# A helical minibinder against a restriction-modification specificity protein

The target is a type I restriction modification DNA specificity domain-containing protein from Gammaproteobacteria, and the starting design is a 79-residue minibinder that lies along a helical stretch of it. Every structure and binding outcome described here is computed rather than measured.

Target sequence: MTRTVSIGEIAQVRSGYTFRKATSESYASGLLGLQIRDVRDTTVVDPSRLSVIEWHSEGRPPVLEPGEVVFAAKGSYNRAAVFCDEKSQVVPSNQFLVLRVRNSGPISPEFLCWTLNYEDTQRRLAELQSGTSIFSINKKALRDFELSLPARQTQEKILRLNALWEKERRLSEALIENGETLVHGMFQRLLNGAEK

Starting design: MDEKEEEEILEANRKQLKELREIHKEKAEVFQDFLKEGGGDGEDDKIVLKYFQERRKTYEEQMERYKKNFKARIKLRRR

Computed backbone of the complex, before any changes:
């Protein structure tokens, strides 16, 4: 059964980290920084695309844990991506809000990410910002935001259909590219006259 | 482009078309299970299922066309 829930009912929401200019000393290395530009074209955080940052604070760096969803809270692209990597240490910038679904809760991280990126949700998020000088979605506003939450079985079917659509799109693009290569090869033969 | 490169591209197309057929078969199966499990059985739902089945058929026809053209090219090159 589909029901309406607020994000705060199904996930913990925290802010990303405010990066400061480095001092002359840094201790931890191998940390990666996540900026909004790194998630504009993906729904999964890809650590290979991220820049190394320096950590100068006394505490542990606030790295993402597997299963957390980053939500771009600033700007006109309020997109979400899932962090799945178990090896990389990634620190999200304060342009993000980070959502962690509750253990044994009614929603998966993947479906939370999908539903945040869905066109109807995106339209509703844009309406939340209109008519004011609000330039970002804050933690309270995101916690209070309502989602349609179907049963877990339906969540899984939606995710599977979406994955199949994404694979279809990639395969169709490859077919188009192959056709272009063949047609351009044919043009070369016609221009050279060797193929008559 | 030489004949070997052309053959590799045509074989890649055949494999990609086969994958597309299987994708649409699976899409239809997943959606059909949704309808059986108490999803709607309205006219819009039946149209979506028909769309997936028609897409599968389209890719099946394209795959058969590529198989035929590939065999014809092989026969023309053997003399």
């Amino acid at each position: 059964m589909t029901r309406t829930v607020s994000i705060g009912e199904i996930a913990q929401v925290r802010s990303g980290y405010t990066f400061r200019k480095a001092t002359s000393e840094s201790y931890a290395s191998g940390l990666l920084g996540l900026q909004i530009r790194d998630v504009r074209d993906t729904t999964v955080v890809d650590p290979s695309r991220l820049s190394v940052i320096e950590w100068h604070s006394e505490g542990r760096p606030p790295v993402l844990e597997p299963g957390e969803v980053v939500f771009a809270a600033k700007g006109s692209y309020n997109r979400a991506a899932v962090f799945c990597d178990e090896k990389s240490q990634v620190v999200p910038s304060n342009q993000f809000l980070v959502l962690r679904v509750r253990n044994s809760g009614p929603i998966s991280p993947e479906f939370l990410c999908w539903t945040l990126n869905y066109e109807d949700t995106q339209r509703r998020l844009a309406e939340l910002q209109s008519g004011t000088s609000i330039f970002s979605i804050n933690k309270k506003a995101l916690r209070d935001f309502e989602l349609s939450l179907p049963a877990r079985q339906t969540q899984e079917k939606i995710l599977r259909l979406n994955a199949l659509w994404e694979k279809e799109r990639r395969l169709s693009e490859a077919l188009i590219e192959n056709g272009e290569t063949l047609v351009h090869g044919m043009f070369q033969r016609l221009l050279n006259g060797a193929e008559k | 482009m030489d004949e070997k490169e052309e053959e590799e591209i045509l074989e890649a197309n055949r494999k990609q078309l086969k994958e597309l057929r299987e994708i649409h078969k699976e899409k239809a199966e997943v959606f059909q299970d949704f309808l059986k499990e108490g999803g709607g059985d309205g006219e819009d739902d039946k149209i979506v299922l028909k769309y997936f089945q028609e897409r599968r058929k389209t890719y099946e026809e394209q795959m058969e066309r590529y198989k035929k053209n590939f065999k014809a090219r092989i026969k023309l090159r053997r003399r």

The binder's first helix supplies most of the interface. Its Ile9, Asn13, Gln16 and Leu17 cover the target from Leu171 to Leu182, while its Leu20, Ile23, Lys27 and Val30 continue along the target's Leu171, Leu164 and Leu161. Charged groups border this leucine-rich strip: the binder's Glu6, Glu19, Glu26 and Glu37 pair with the target's Arg189, Lys167, Arg160 and Lys157, respectively. Near the middle, target Glu168 is met by the binder's His24 and Lys27, and by Arg55 from the second helix. All mutations below are in the binder, and the starting design is the first running best.

1. Leu20Arg replaces a leucine that rests against target Glu168 and Leu171. The mutant's predicted affinity is lower than that of the running best, and it is set aside. No reliable bound arrangement emerges, so the arginine's contacts are unknown. A long, charged side chain probably fits poorly where leucine covers nonpolar surface.

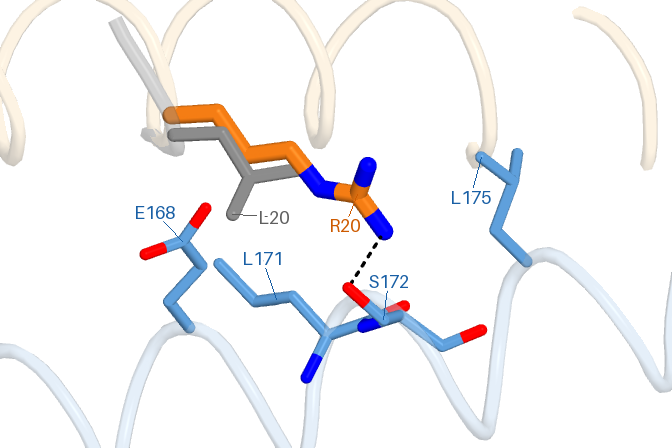
Leu20Arg, with the old side chain in gray, the new one in orange, and target Glu168, Leu171, Ser172 and Leu175 in blue. In every panel, a dashed line is a polar contact in that particular model; the text goes by what most predictions agree on, which may be fewer bonds.

2. Ile9Leu + Gln16Leu + Glu19Gln + Arg55Lys alters both helices. Beforehand, Ile9 touches target Asn178, Thr181 and Leu182, and Gln16 lies on target Leu171 and Leu175 while hydrogen-bonding to Asn178. Glu19 and Arg55 form salt bridges with target Lys167 and Glu168, respectively. Judged against the running best, the combination confers improved predicted binding, and it is carried forward. Leu9 keeps the same partners, Leu16 trades the hydrogen bond for contact with target Ala174, and both salt bridges disappear. Binder Glu37 also gains a hydrogen bond to target Gln153. A better nonpolar match at position 16 is a plausible cause, although no mutation is isolated.

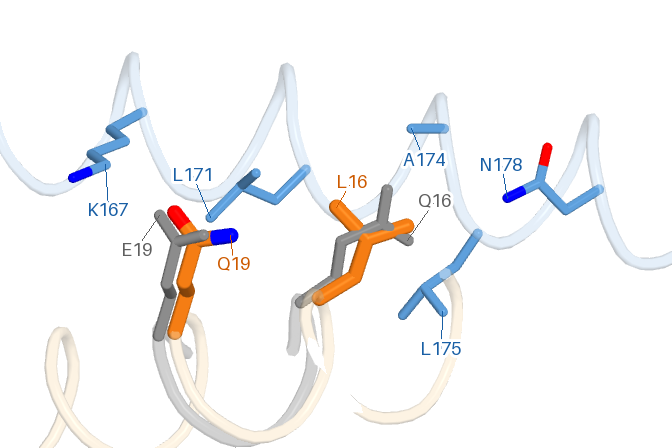
Gln16Leu and Glu19Gln beside target Lys167, Leu171, Ala174, Leu175 and Asn178.

3. The next mutant is Met1Lys + Asn13Ile + Leu17Ile + Phe34Tyr. Met1 touches target Thr181 and Leu182, Asn13 and Leu17 meet target Leu175, and Phe34 leans on target Lys157. Asn13 also hydrogen-bonds to target Asn178. Swapping in this set is expected to leave a far weaker binder, so it is dropped. Lys1 finds no lasting partner and Ile13 cannot make the hydrogen bond, whereas Ile17 and Tyr34 keep their predecessors' neighbors. The losses at positions 1 and 13 may be responsible, as may the introduction of β-branched side chains into the helix.

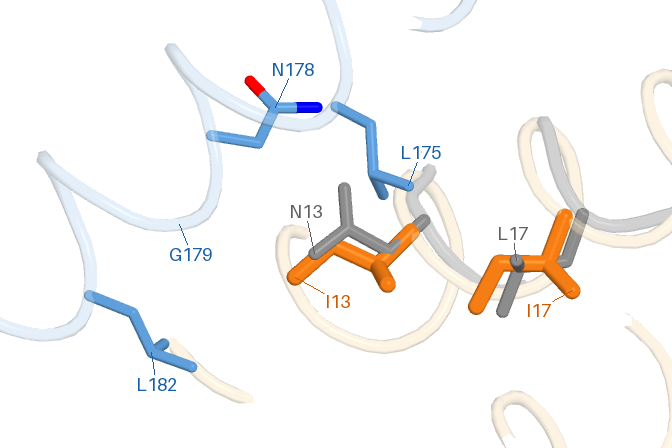
Asn13Ile and Leu17Ile beside target Leu175, Asn178, Gly179 and Leu182.

4. Glu37Asp shortens a side chain that forms a salt bridge with target Lys157 and a hydrogen bond with target Gln153. Predicted affinity is similar, and the running best stands. Asp37 retains the salt bridge but loses the hydrogen bond, which suggests that the charge pair matters more than the exact reach.

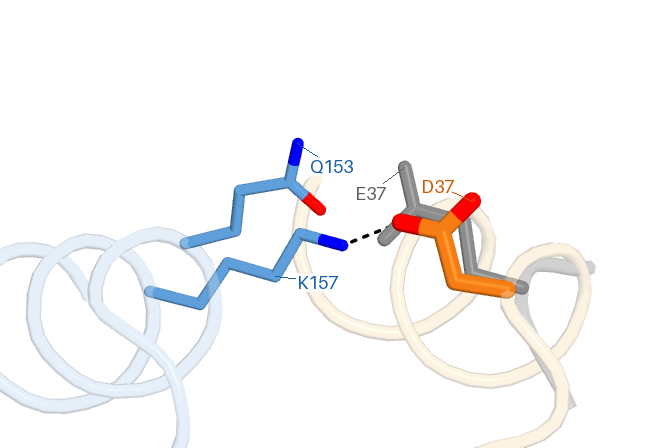
Glu37Asp with target Gln153 and Lys157.

5. Ala12Ser adds a hydroxyl to a residue that only grazes target Asn178. Relative to the running best, it confers essentially no change in modelled binding and is not kept. Ser12 hydrogen-bonds to target Asn178, while binder Glu37 loses its bond to target Gln153. The changes may offset each other, or an exposed hydrogen bond may gain little over one made with water.

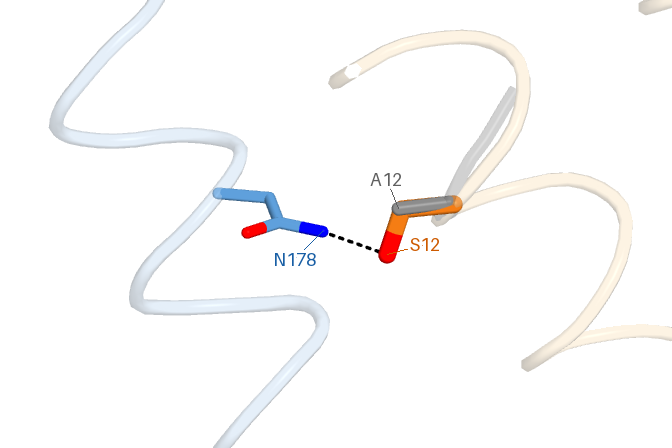
Ala12Ser next to target Asn178.

6. Phe34Tyr, now alone, modifies the ring that lies against target Lys157. The swap yields a stronger predicted binder, which becomes the running best. Tyr34 meets the same lysine, and the hydrogen bond from binder Glu37 to target Gln153 is lost, so the contacts do not explain the gain. A more polar ring may suit this charged neighborhood. The result also points to the other mutations as the source of mutant 3's decline.

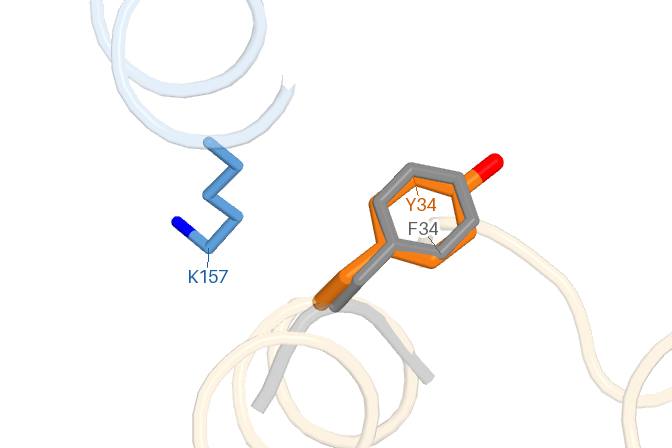
Phe34Tyr alongside target Lys157.

7. Glu37Tyr puts an aromatic ring in place of the carboxylate paired with target Lys157. Computed affinity is far lower than that of the running best, and the mutant is discarded. Tyr37 makes no persistent contact with the target. Since aspartate is tolerated here, loss of the negative charge is the likely cause.

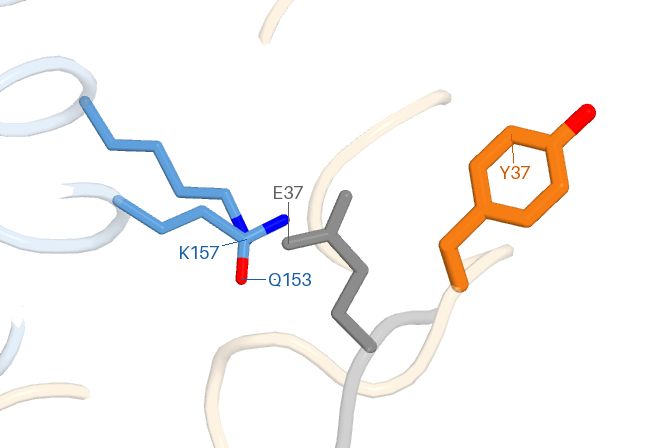
Glu37Tyr with target Gln153 and Lys157.

8. Leu76Arg changes a residue late in the second helix that has no regular partner on the target. Compared with the running best, it leaves predicted binding about the same and is not adopted. Arg76 also stays clear of the target, which probably explains why so different a side chain matters so little.

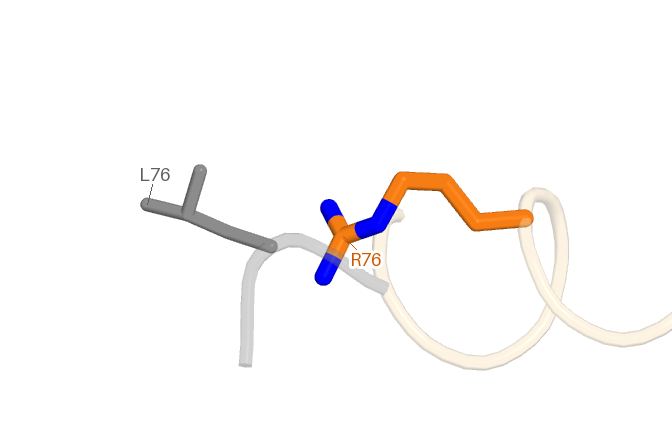
Leu76Arg, with the old binder laid onto the new pose and no target residue near enough to draw.

9. Glu6Arg + Leu17Phe + Leu20Asn + Ile23Val runs along the first helix. Glu6 brushes target Leu182, and Leu17 touches target Leu175. Leu20 sits against target Glu168, Leu171 and Leu175, and Ile23 against target Leu164, Lys167 and Glu168. These swaps are predicted to make a much weaker binder, and none is kept. The mutant cannot be placed on the target with confidence. A polar residue at position 20 is a reasonable suspect, given Leu20Arg, but the other mutations may contribute.

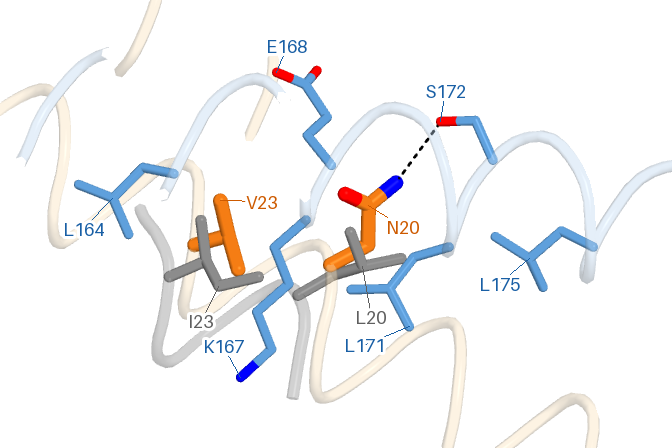
Ile23Val and Leu20Asn with target Leu164, Lys167, Glu168, Leu171 and Leu175.

10. Glu37Ile + Leu76Val replaces both the salt-bridge partner of target Lys157 and a leucine outside the interface. Predicted affinity is lower, so the running best is unchanged. Ile37 only skims target Gln153 and Lys157, and Val76 remains unengaged. The earlier single mutations at these positions suggest that the missing salt bridge accounts for the decline.

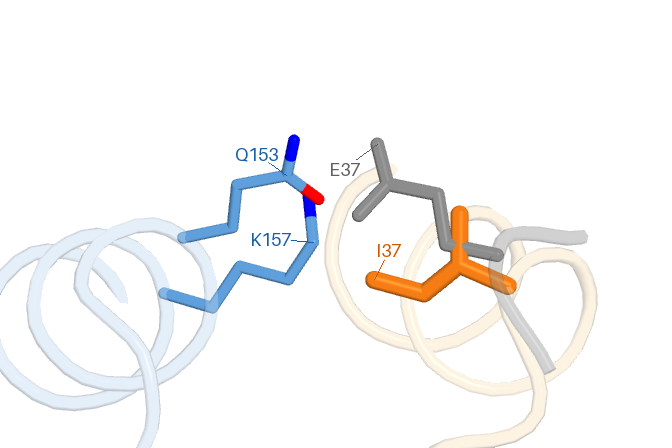
Glu37Ile near target Gln153 and Lys157.

11. His24Ser removes a ring that both rests on target Glu168 and hydrogen-bonds to it. Set against the running best, it confers no appreciable change in computed binding and is not retained. Ser24 scarcely reaches the glutamate, but binder Tyr59 now contacts it. That contact may compensate, or the histidine may simply contribute little.

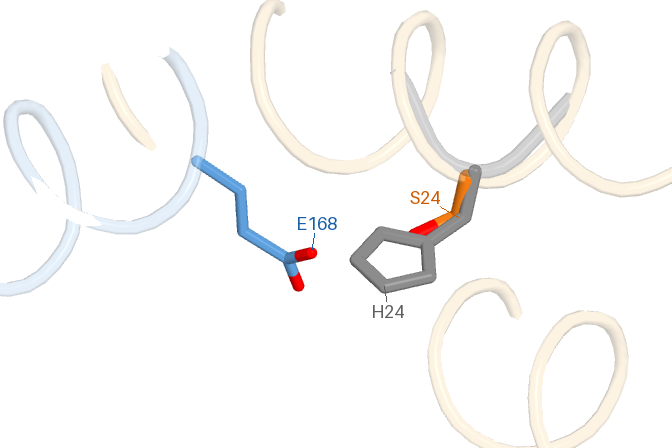
His24Ser beside target Glu168.

12. Leu16Phe + His24Asn alters the leucine lying on target Leu171, Ala174 and Leu175, together with the histidine bonded to target Glu168. The pair is expected to give a stronger binder and becomes the running best. Phe16 covers the same residues and Asn24 preserves the hydrogen bond, although binder Leu20 loses touch with target Leu175. The larger ring may better fill the space over the small alanine, but neither mutation is tested alone.

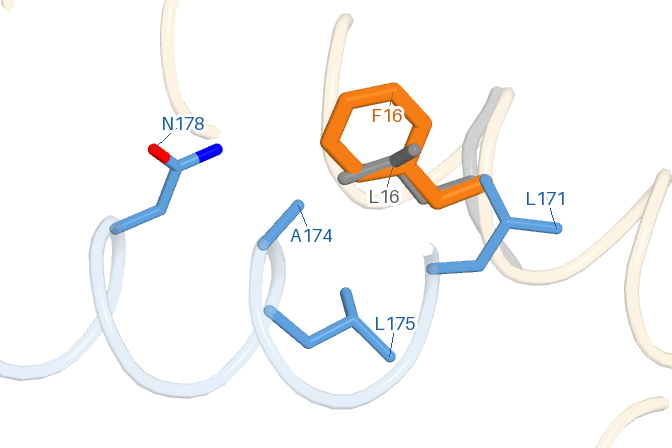
Leu16Phe with target Leu171, Ala174, Leu175 and Asn178.

13. Phe16Leu + Ile23Val trims two nonpolar side chains. Phe16 touches target Leu171, Ala174 and Leu175, and Ile23 touches target Leu164, Lys167 and Glu168. Modelled affinity is lower than that of the running best, which stays in place. Leu16 now misses target Leu171, and Val23 misses target Glu168. Thinner coverage of the strip is the likely reason, though the cost cannot be divided between the two positions.

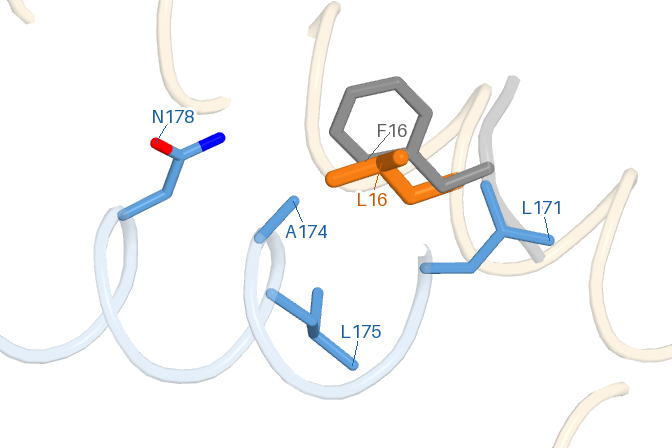
Phe16Leu with target Leu171, Ala174, Leu175 and Asn178.

14. Phe16Leu + Leu20Ile + Ile23Arg + Glu37Ile changes the nonpolar residues that cover the target from Leu164 to Leu175, along with the glutamate paired with target Lys157. Judged against the running best, the set confers greatly diminished predicted binding and is dropped. No dependable complex is obtained from which to read contacts. Removing the charge at position 37 probably contributes, and Arg23 may bring a positive charge uncomfortably close to target Lys167.

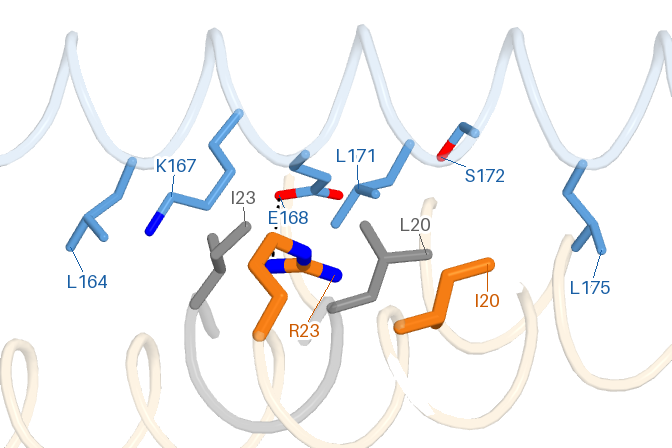
Ile23Arg and Leu20Ile with target Leu164, Lys167, Glu168, Leu171 and Leu175.

15. Arg21Ala shortens a first-helix residue that has no sustained contact with the target. Swapping it in produces a stronger predicted binder, and it is carried forward. Ala21 does not engage the target either, so the contacts offer no explanation. Alanine's strong preference for helices might help steady the binding helix.

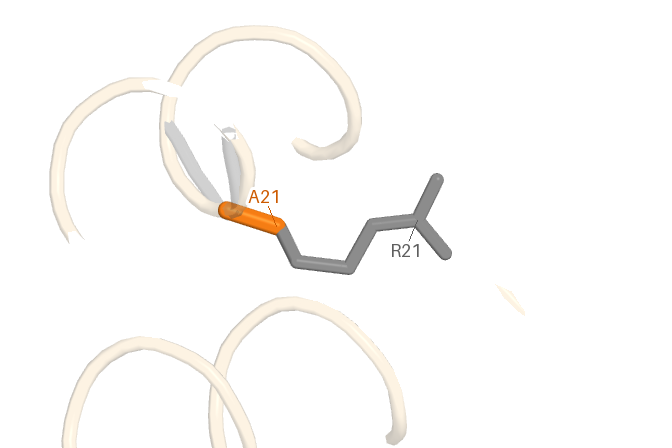
Arg21Ala, with no target residue close enough to be shown.

16. Ile47Leu + Glu60Gln makes conservative changes at second-helix positions that do not engage the target. Predicted affinity is similar to that of the running best, which is retained. Neither new residue acquires a stable target contact, consistent with a minor role in recognition.

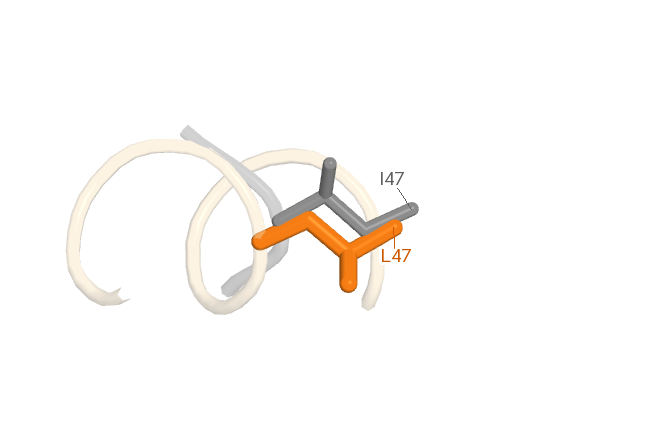
Ile47Leu, with no target residue within drawing range.

The best design overall is mutant 15, which is predicted to bind far better than the starting design and has a confidently modelled interface. It differs from the start by Ile9Leu + Gln16Phe + Glu19Gln + Arg21Ala + His24Asn + Phe34Tyr + Arg55Lys.

Final design: MDEKEEEELLEANRKFLKQLAEINKEKAEVFQDYLKEGGGDGEDDKIVLKYFQEKRKTYEEQMERYKKNFKARIKLRRR

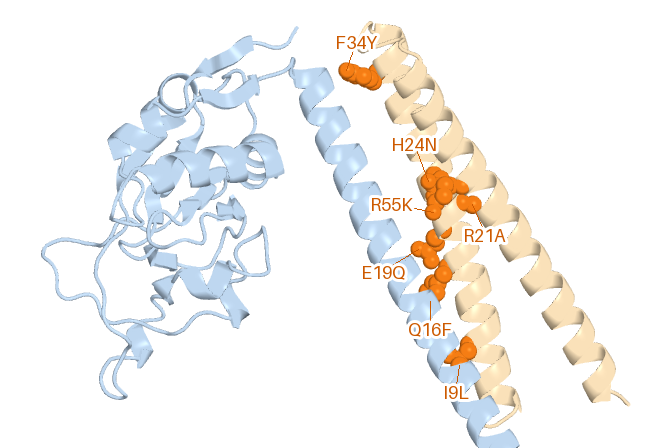
The whole final complex, with the target in pale blue, the binder in pale orange and the side chains that differ from the start as orange spheres.

Against this target, the predictions favor a long helix that presents a nonpolar face to the strip from Leu161 to Leu182. The binder's Leu9, Phe16, Leu17, Leu20, Ile23 and Val30 provide that face, with a bulky hydrophobic residue apparently preferred at position 16. Polar partners complete the fit: binder Asn13 hydrogen-bonds to target Asn178, and in the final model the binder's Asn24, Lys27, Lys55 and Tyr59 engage target Glu168, although position 24 also tolerates serine. Beside target Lys157, the predictions favor tyrosine over phenylalanine at binder position 34 and an acidic residue at 37. Away from the interface, they prefer alanine to arginine at 21. They disfavor arginine at 20 and, less certainly, other polar residues there, as well as shrinking 16 and 23 together or replacing the carboxylate at 37 with an aromatic or aliphatic side chain.